The binder covered a patch of a YdhG-like domain-containing protein from Terriglobia. The patch is made of strands and the loops beside them, and it offers exposed aromatic rings, a few charged side chains and open stretches of backbone. No laboratory measurements stand behind what follows: structures and binding outcomes alike are computed predictions.

Target sequence: MRLRVPDPGYLKLLRPYSEGIQKLALAARKLILEEAPEASEIVYEVYTIADHFTFTERPGDAFVFTTTHANWVNLGFNFGSQLPDPHALLRGEGKWIRHVRIAKAADLDTPGVRELVREAIAQAERPEGKAGKPRTVVRAAARPRPA

Starting binder sequence, the first baseline: GSFSFAEMEAAIARGDEEAIARQVLFLIRDIVRRLGLSAREALYLAEEILDEHFGEYFSDPDRSIGVDREKLILHVGDERFTLEEVEAYLERSR

Predicted structure:
């Protein structure tokens, strides 16, 4: 199966990170798209690089995301507190968000990781009408000048 | 001022609700300024950041400060701020 290539804007945002971390972010992305090839991405740059996955392109409907840090990638679940977690993999103390830390490629192969992604996909909001073609939107800093 | 993870952590540790509220507002403003987002999108992103990094504090339903992503409001103590009111604050703070 041929997966959607990373948006050039996302790749540019990853460039300052080490090669190893860039590969981890892309490997986590690949895992998500293998399970949800029709998902669109919303990429944010604010304090980290966050790649959010949604079937509706609405930010509130994102169901899984990645965040890129200097020494790890978090595989995040926007409604992670509602996911079954029989392998006790999820971290987080918030009302909704949970994550699994990915410090090396083998962490993506940990039993239960892919199942968490599948459960998040199963619970995700879907569009009411005809689904459009999946796409990536990149929201990177372009701070407006004061008027 | 600007949002600081260290300042938010310190404010929570000492229970300084005014400092916490300032940091929440700085976070929303910084998101809007950095990304050019609408107040609505910035509230979603701010709530996610607060939940991910300070969820122990912000997940408690009895906390006086937070962002309610379902109703798209910011609350500070007994005050509730709609999206329109958050937008007005951001305009005054430009």
């Amino acid at each position: 199966m041929r997966l959607r290539v990373p948006d050039p804007g996302y790749l540019k945002l990853l460039r300052p990170y080490s090669e190893g971390i860039q590969k981890l972010a892309l490997a986590a992305r690949k895992l998500i798209l293998e399970e949800a090839p029709e998902a669109s991405e919303i990429v944010y740059e604010v304090y980290t690089i966050a790649d959010h996955f949604t079937f509706t392109e609405r930010p509130g409907d994102a169901f899984v995301f990645t965040t890129t840090h200097a020494n790890w990638v978090n595989l995040g679940f926007n409604f992670g507190s509602q996911l079954p977690d029989p392998h006790a993999l999820l971290r987080g103390e918030g009302k909704w968000i949970r994550h699994v830390r990915i410090a090396k490629a083998a962490d993506l192969d940990t039993p239960g990781v892919r199942e968490l992604v599948r459960e998040a996909i199963a619970q995700a909001e879907r569009p009411e009408g005809k689904a459009g073609k999946p796409r990536t939107v990149v929201r990177a800093a372009a701070r407006p000048r004061p008027a | 001022g600007s949002f600081s993870f260290a300042e938010m952590e310190a404010a929570i540790a000492r229970g300084d609700e005014e400092a916490i509220a300032r940091q929440v507002l700085f976070l929303i403003r910084d998101i809007v300024r950095r990304l050019g987002l609408s107040a609505r999108e910035a509230l979603y992103l701010a709530e996610e950041i607060l939940d991910e990094h300070f969820g122990e504090y912000f997940s408690d339903p009895d906390r006086s400060i937070g962002v309610d992503r379902e109703k798209l409001i910011l609350h500070v103590g007994d005050e509730r701020f709609t999206l329109e009111e958050v937008e007005a604050y951001l305009e005054r703070s430009r």

In the starting model, three of the binder's helices lay against this patch. F5, L27 and I49 of the binder packed on the target's Y47. L37, E41 and L45 gathered around the target's Y44, with R139 beside it. Further along, D51, E48 and S59 met the target loop K95, W96 and I97. Both chains have a Y44, so the owner is named each time.

## Variant 1: F5→Y, L45→M

With F5→Y in helix 1 and L45→M in helix 3, the variant was inferior by the score, and the baseline stayed. F5 had packed on the target's Y47 and L45 on its Y44. The model placed neither new side chain with confidence. Both edits kept roughly the same size but added a polar hydroxyl or a more flexible chain, which may have loosened the greasy packing. The two were not separated.

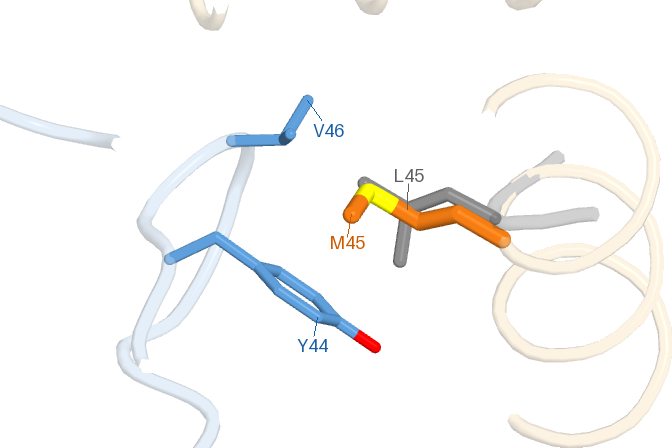
L45→M beside the target's Y44 and V46, with the old side chain in gray, the new one in orange and the target's residues in blue. Dashes in these pictures mark polar contacts in a single prediction; a bond that most other predictions lack is treated as absent in the text.

## Variant 2: E70→L

With the single edit E70→L, in a loop, the variant was predicted to diminish binding, so the baseline was kept. E70 had held no lasting contact with the target, and L70 could not be placed reliably. The contacts therefore do not explain the drop.

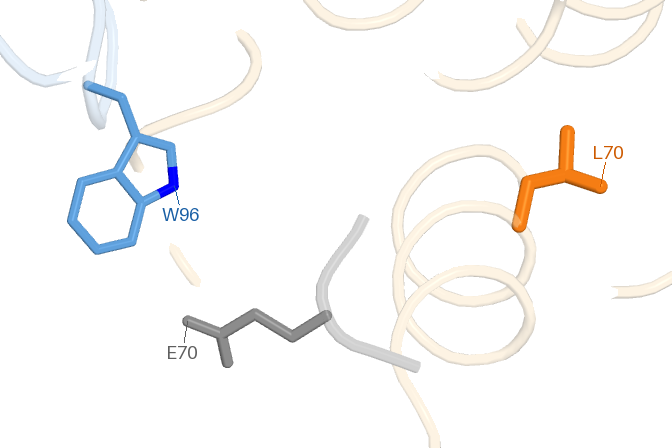
E70→L near the target's W96, with the variant laid onto the earlier design's pose.

## Variant 3: R33→E

With R33→E, a charge reversal in helix 2, computed binding was about level, and the baseline was not replaced. R33 had packed on the target's R143; E33 made no lasting contact, and neighboring R34 lost its packing on V46. The old contact paired two positive charges, so it was probably worth little.

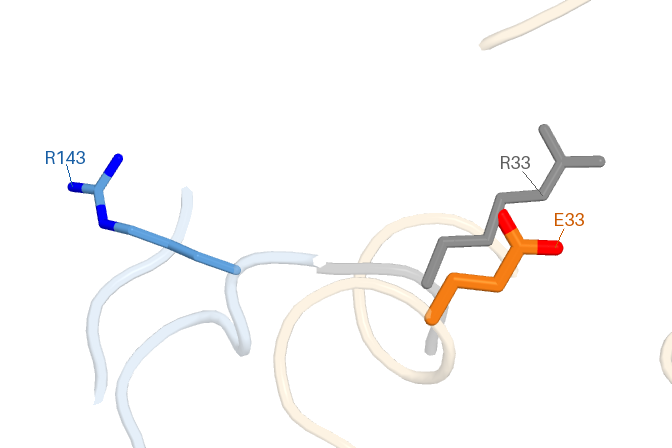
R33→E in helix 2, shown with the target's R143.

## Variant 4: I31→L, S59→T

With I31→L in helix 2 and S59→T in a loop, the variant scored much the same as the baseline, which carried on. I31 had only grazed the target's V46, whereas L31 packed on it. S59 had packed on K95, and T59 packed on E93 instead. Elsewhere, L35 lost its packing on E45. Both edits were conservative in size and polarity, which fits the small effect.

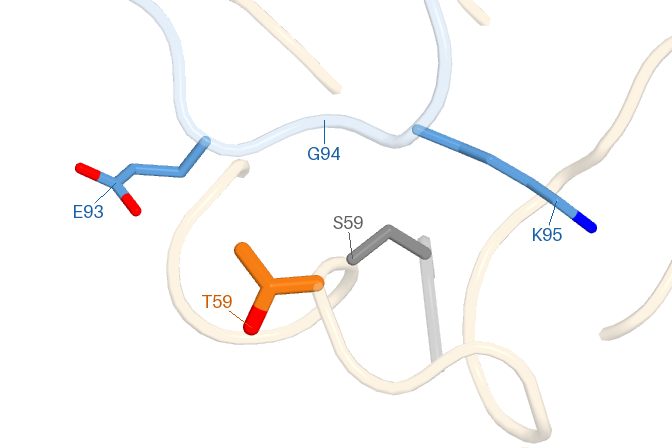
S59→T in the loop facing the target's E93, G94 and K95.

## Variant 5: E41→D, S64→E

With E41→D in helix 3 and S64→E in a loop, the variant was superior by the score and became the new baseline. The contacts only partly account for this. E41 had hydrogen-bonded to the target's Y44, formed a salt bridge with R139 and packed on Y44 and P59; the shorter D41 kept only the P59 packing. Residue 64 had no lasting contact before or after. R69 gained packing on W96, while L35 lost E45. Neither edit can be credited alone.

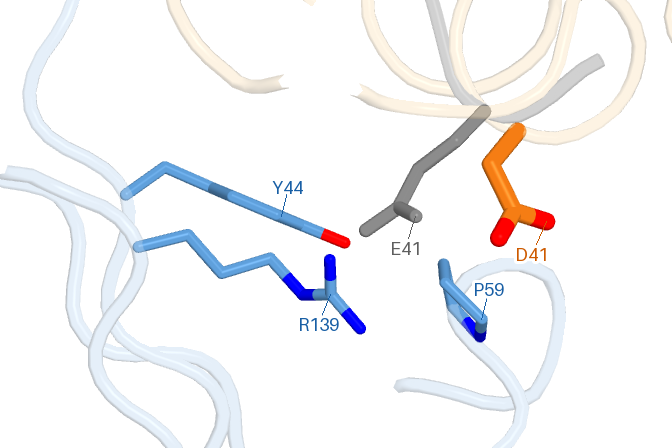
E41→D in helix 3, with the target's Y44, P59 and R139.

## Variant 6: E48→I

With E48→I in helix 3, the variant was less likely to bind, by the model, and the baseline held. E48 had hydrogen-bonded to the target's H52 and N78 while packing on H52 and I97. I48 kept the packing but, having no polar group, lost the hydrogen bonds. Nearby, E52 gained packing on T67, but D51 lost its hydrogen bonds to the backbone of W96 and I97. Those losses at D51 may have mattered as much as the edited side chain.

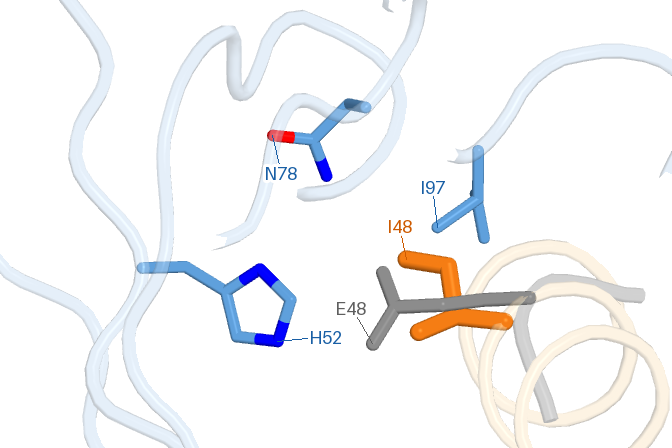
E48→I in helix 3, with the target's H52, N78 and I97.

## Variant 7: R69→Y

With R69→Y, in a loop, the variant was predicted to destabilize the complex strongly, and the baseline was retained. R69 had hydrogen-bonded to the backbone of the target's G60 and packed on F79 and W96. Y69 had no dependable placement. Tyrosine is aromatic and can hydrogen-bond, but it lacks arginine's long, flexible, charged chain, which probably served this spot.

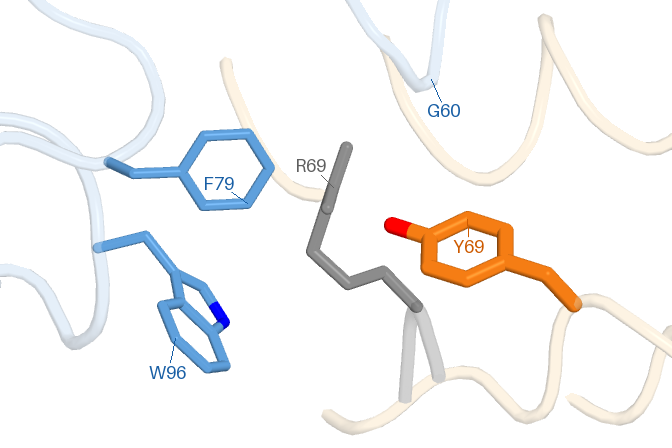
R69→Y among the target's G60, F79 and W96, with the variant laid onto the earlier design's pose.

## Variant 8: I49→E, E52→D

With I49→E and E52→D, both in helix 3, computed binding went down sharply, leaving the baseline as it was. I49 had packed on the target's Y47, and E52 on F65 and I97; neither replacement was placed with confidence. A charge where a greasy side chain had met an aromatic ring is a likely handicap, but the shortened residue 52 may have contributed too.

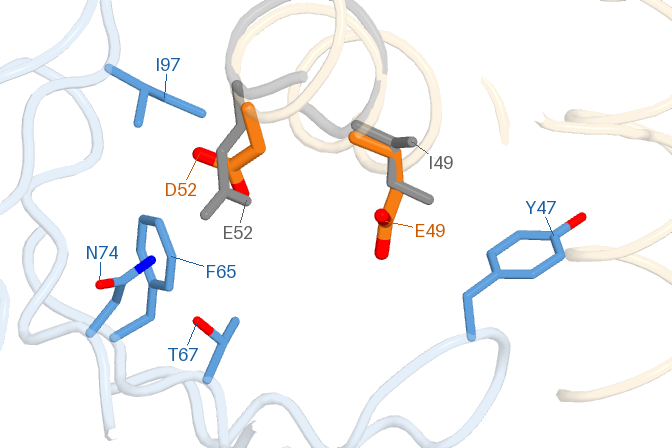
I49→E and E52→D near the target's Y47, F65, T67, N74 and I97, with the variant laid onto the earlier design's pose.

## Variant 9: F5→Y, R69→S

With F5→Y in helix 1 and R69→S in a loop, the variant was far inferior by the score, and the baseline went forward unchanged. F5 had packed on the target's Y47. R69 had bonded to G60's backbone and packed on F79 and W96. Neither new residue settled in the model. Serine is much too short to replace arginine's reach, which may explain part of the loss, though the edits were not tested apart here.

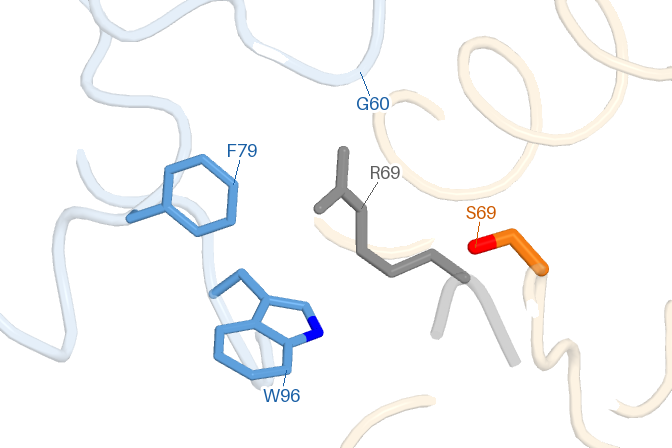
R69→S near the target's G60, F79 and W96, with the variant laid onto the earlier design's pose.

## Variant 10: G36→D, S59→L

With G36→D and S59→L, both in loops, the variant was predicted to diminish binding, and the baseline remained. G36 had merely brushed the target's R139, and D36 found no lasting contact. S59 had hydrogen-bonded to the backbone of E93 and packed on G94 and K95; L59 only skimmed E93. Leucine cannot make that hydrogen bond, a plausible cost, but D36 may share the blame.

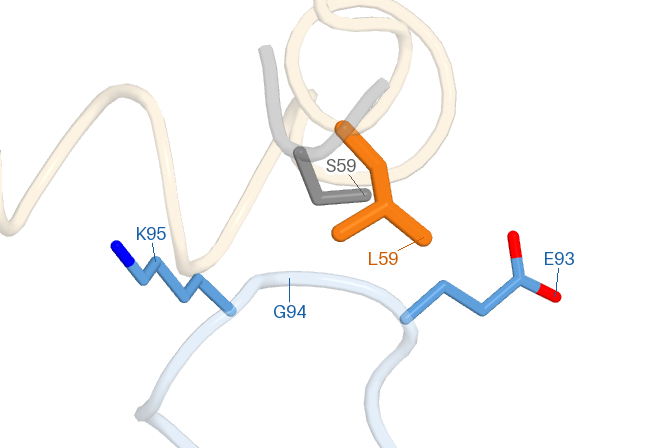
S59→L facing the target's E93, G94 and K95.

## Variant 11: R69→F

With R69→F, the variant was much less likely to bind, by the model, so the baseline stood. The contacts at stake were again R69's hydrogen bond to the backbone of the target's G60 and its packing on F79 and W96. F69 had no trustworthy position. Phenylalanine offers a ring but neither charge nor hydrogen bonding, so aromatic character alone was probably not enough.

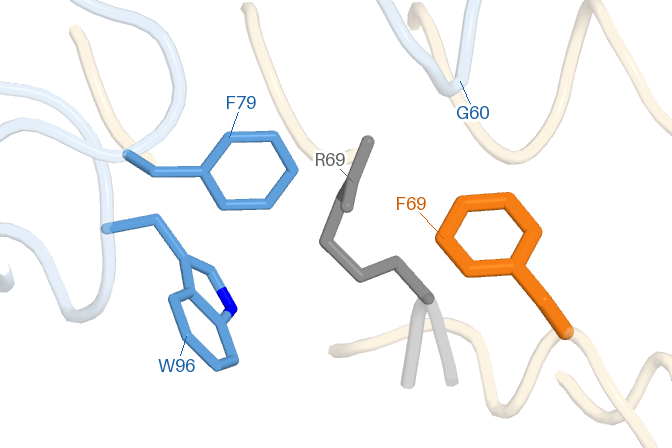
R69→F near the target's G60, F79 and W96, with the variant laid onto the earlier design's pose.

## Variant 12: L37→Y

With L37→Y, in the loop between helices 2 and 3, the variant was predicted to destabilize the complex by a wide margin, and the baseline was kept. L37 had packed on the target's Y44 and R139, while Y37 could not be placed with confidence. Tyrosine is larger and more polar than leucine, and this spot probably had no room for it.

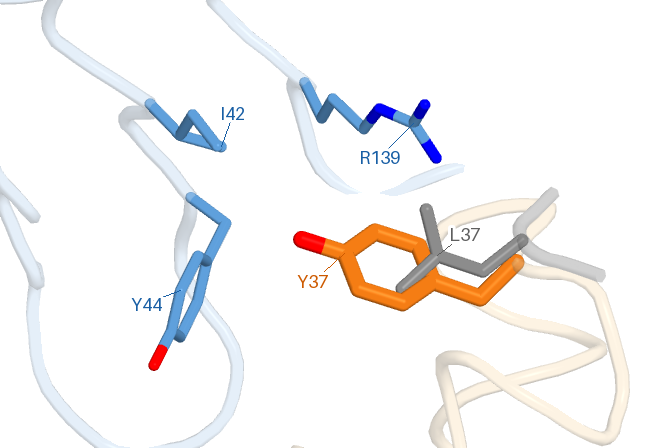
L37→Y beside the target's I42, Y44 and R139.

## Variant 13: F5→V, E48→A

With F5→V in helix 1 and E48→A in helix 3, computed binding went down, and the baseline did not change. F5 had packed on the target's Y47; E48 had hydrogen-bonded to H52 and N78 and packed on H52 and I97. Neither replacement had a reliable pose. Both are smaller, so lost packing is a reasonable suspect, without showing which edit cost more.

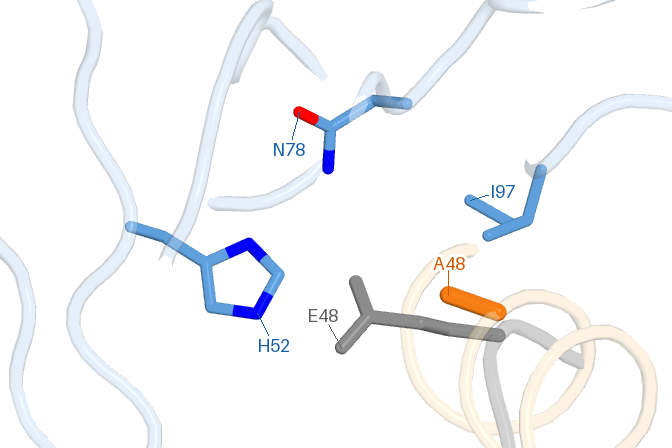
E48→A in helix 3, with the target's H52, N78 and I97.

## Variant 14: R33→F, E47→K

With R33→F in helix 2 and E47→K in helix 3, the variant was far inferior by the score, and the baseline persisted. R33 had no lasting contact in this baseline, and E47 only skimmed the target's W96. Neither new side chain was placed with confidence. So large a drop is not explained by the contacts.

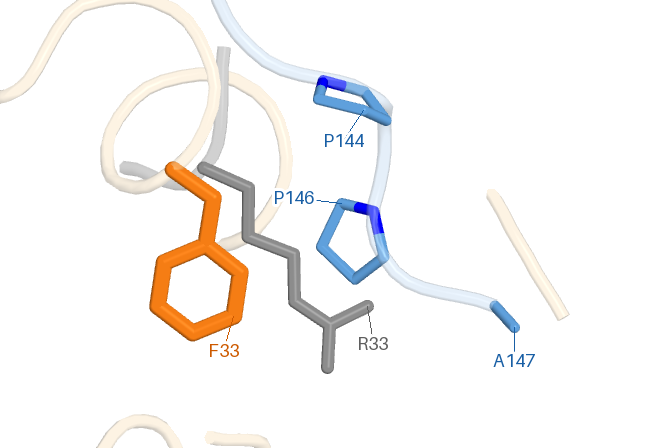
R33→F in helix 2, with the target's P144, P146 and A147.

## Variant 15: L45→F, D51→F

With L45→F and D51→F, both in helix 3, the variant was predicted to diminish binding greatly, and the baseline survived. L45 had packed on the target's Y44. D51 had hydrogen-bonded to the backbone of K95, W96 and I97 and packed on G94, W96 and I97. Neither phenylalanine had a dependable pose. Phenylalanine cannot replace aspartate's hydrogen bonds, which probably hurt, although L45→F was never tried alone.

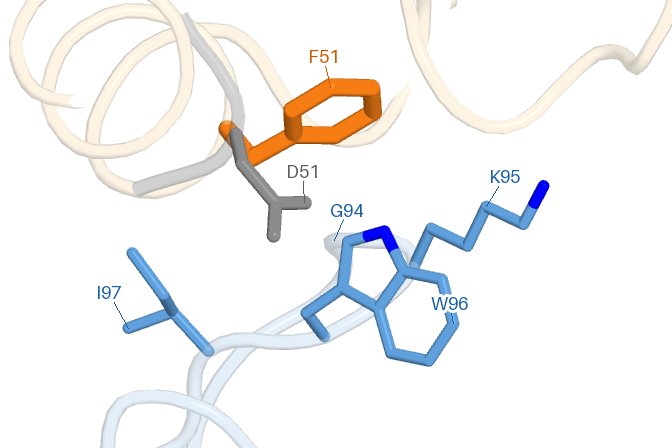
D51→F at the target's G94, K95, W96 and I97, with the variant laid onto the earlier design's pose.

## Variant 16: G66→Y

With G66→Y, in strand 1, the variant was predicted to boost binding by a wide margin and became the new baseline. G66 had no lasting contact; Y66 packed on the target's K95 and W96. E47 also gained packing on I97, E48 on F65 and E52 on T67. In exchange, D51 lost its packing on G94 and its hydrogen bonds to the backbone of K95 and W96. This was a single edit, so the gain belongs to it, probably because a broad aromatic ring now covered a surface that glycine had left bare.

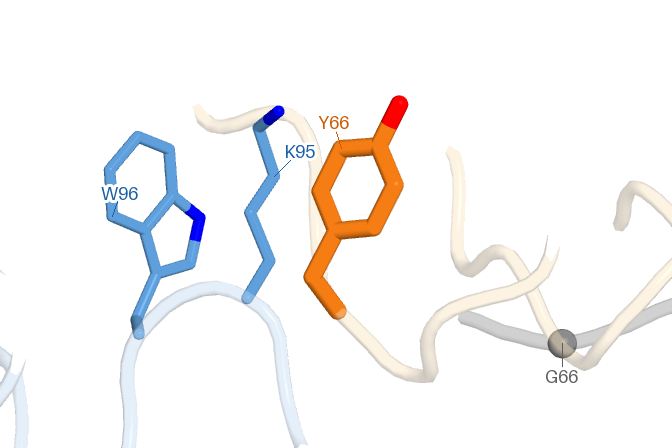
G66→Y at the target's K95 and W96, with the old binder laid onto the new pose.

## Variant 17: E48→V, E52→Q

With E48→V and E52→Q, both in helix 3, the variant was more likely to bind, by the model, and became the new baseline. V48 gave up E48's hydrogen bonds to the target's H52 and N78 and its packing on I97, but still packed on H52 and F65. E52 had bonded to T67, H69 and N74; Q52 bonded to T67, N74 and H99 and added packing on F65. Elsewhere, D30 packed on Y47, the binder's Y44 packed on P59 and H53 hydrogen-bonded to T48, while R34 lost its bond to V46's backbone. Glutamine stays polar without a charge, which may suit these polar neighbors. The pair was tested only together.

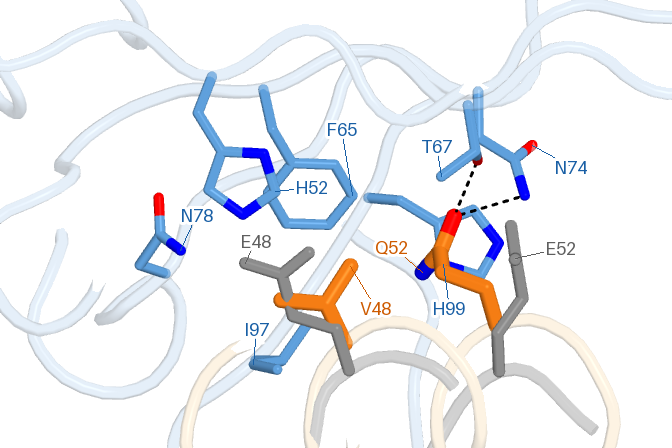
E48→V and E52→Q among the target's H52, F65, T67, N74, N78, I97 and H99.

## Variant 18: F58→Y

With F58→Y, in a loop, computed binding was essentially unchanged, and the baseline stayed in place. Both side chains only brushed the target's E93, and L35 gained packing on R139. An added hydroxyl at the margin of the interface probably had little to act on.

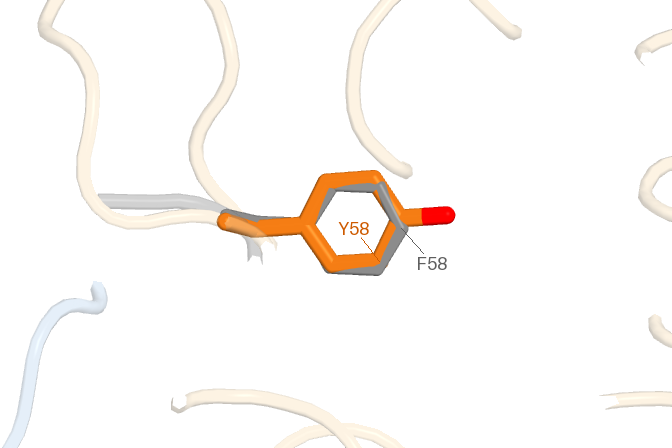
F58→Y in its loop, with no target residue close enough to be drawn.

## The best design

The best design overall was the baseline set by E48→V with E52→Q, which also carried E41→D, S64→E and G66→Y. It was far superior to the starting binder by the score, and its interface was modelled with confidence.

Final binder sequence: GSFSFAEMEAAIARGDEEAIARQVLFLIRDIVRRLGLSARDALYLAEVILDQHFGEYFSDPDREIYVDREKLILHVGDERFTLEEVEAYLERSR

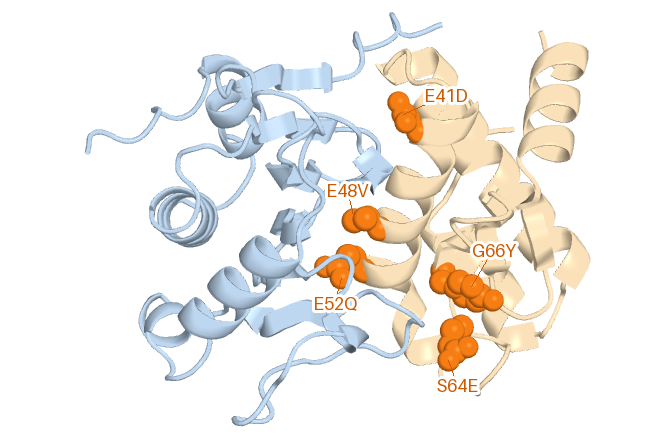
The whole final complex, with the target in pale blue, the binder in pale orange and the side chains that differ from the start as orange spheres.

## What this target wants from a binder

The predictions favored a greasy cluster over the target's Y44 and Y47. F5, L27, L35, L37 and L45 formed it in the final model. Leucine at 37 had the clearest support, since tyrosine alone there cost a great deal. Replacements at 5, 45 and 49 also fared badly, but always alongside other edits.

At the K95 and W96 loop, the predictions favored a broad aromatic side chain at 66, the best-isolated gain. At 69 they favored a long, positively charged arginine reaching G60's backbone and F79; both aromatic replacements failed badly on their own. Aspartate at 51 looked worth keeping, though its only replacement came with a second edit.

Facing H52, F65, T67, N74 and H99, the favored pair was a small greasy valine at 48 and a neutral, polar glutamine at 52, supported only as a pair. Position 59 appeared to prefer a small polar residue, again from paired edits. Aspartate at 41 and glutamate at 64 likewise arrived together.

The predictions advised against swapping R69 for a ring, crowding position 37 or placing leucine at 70. They were indifferent to R33→E and F58→Y, which makes those positions poor places to look for gains with similar edits.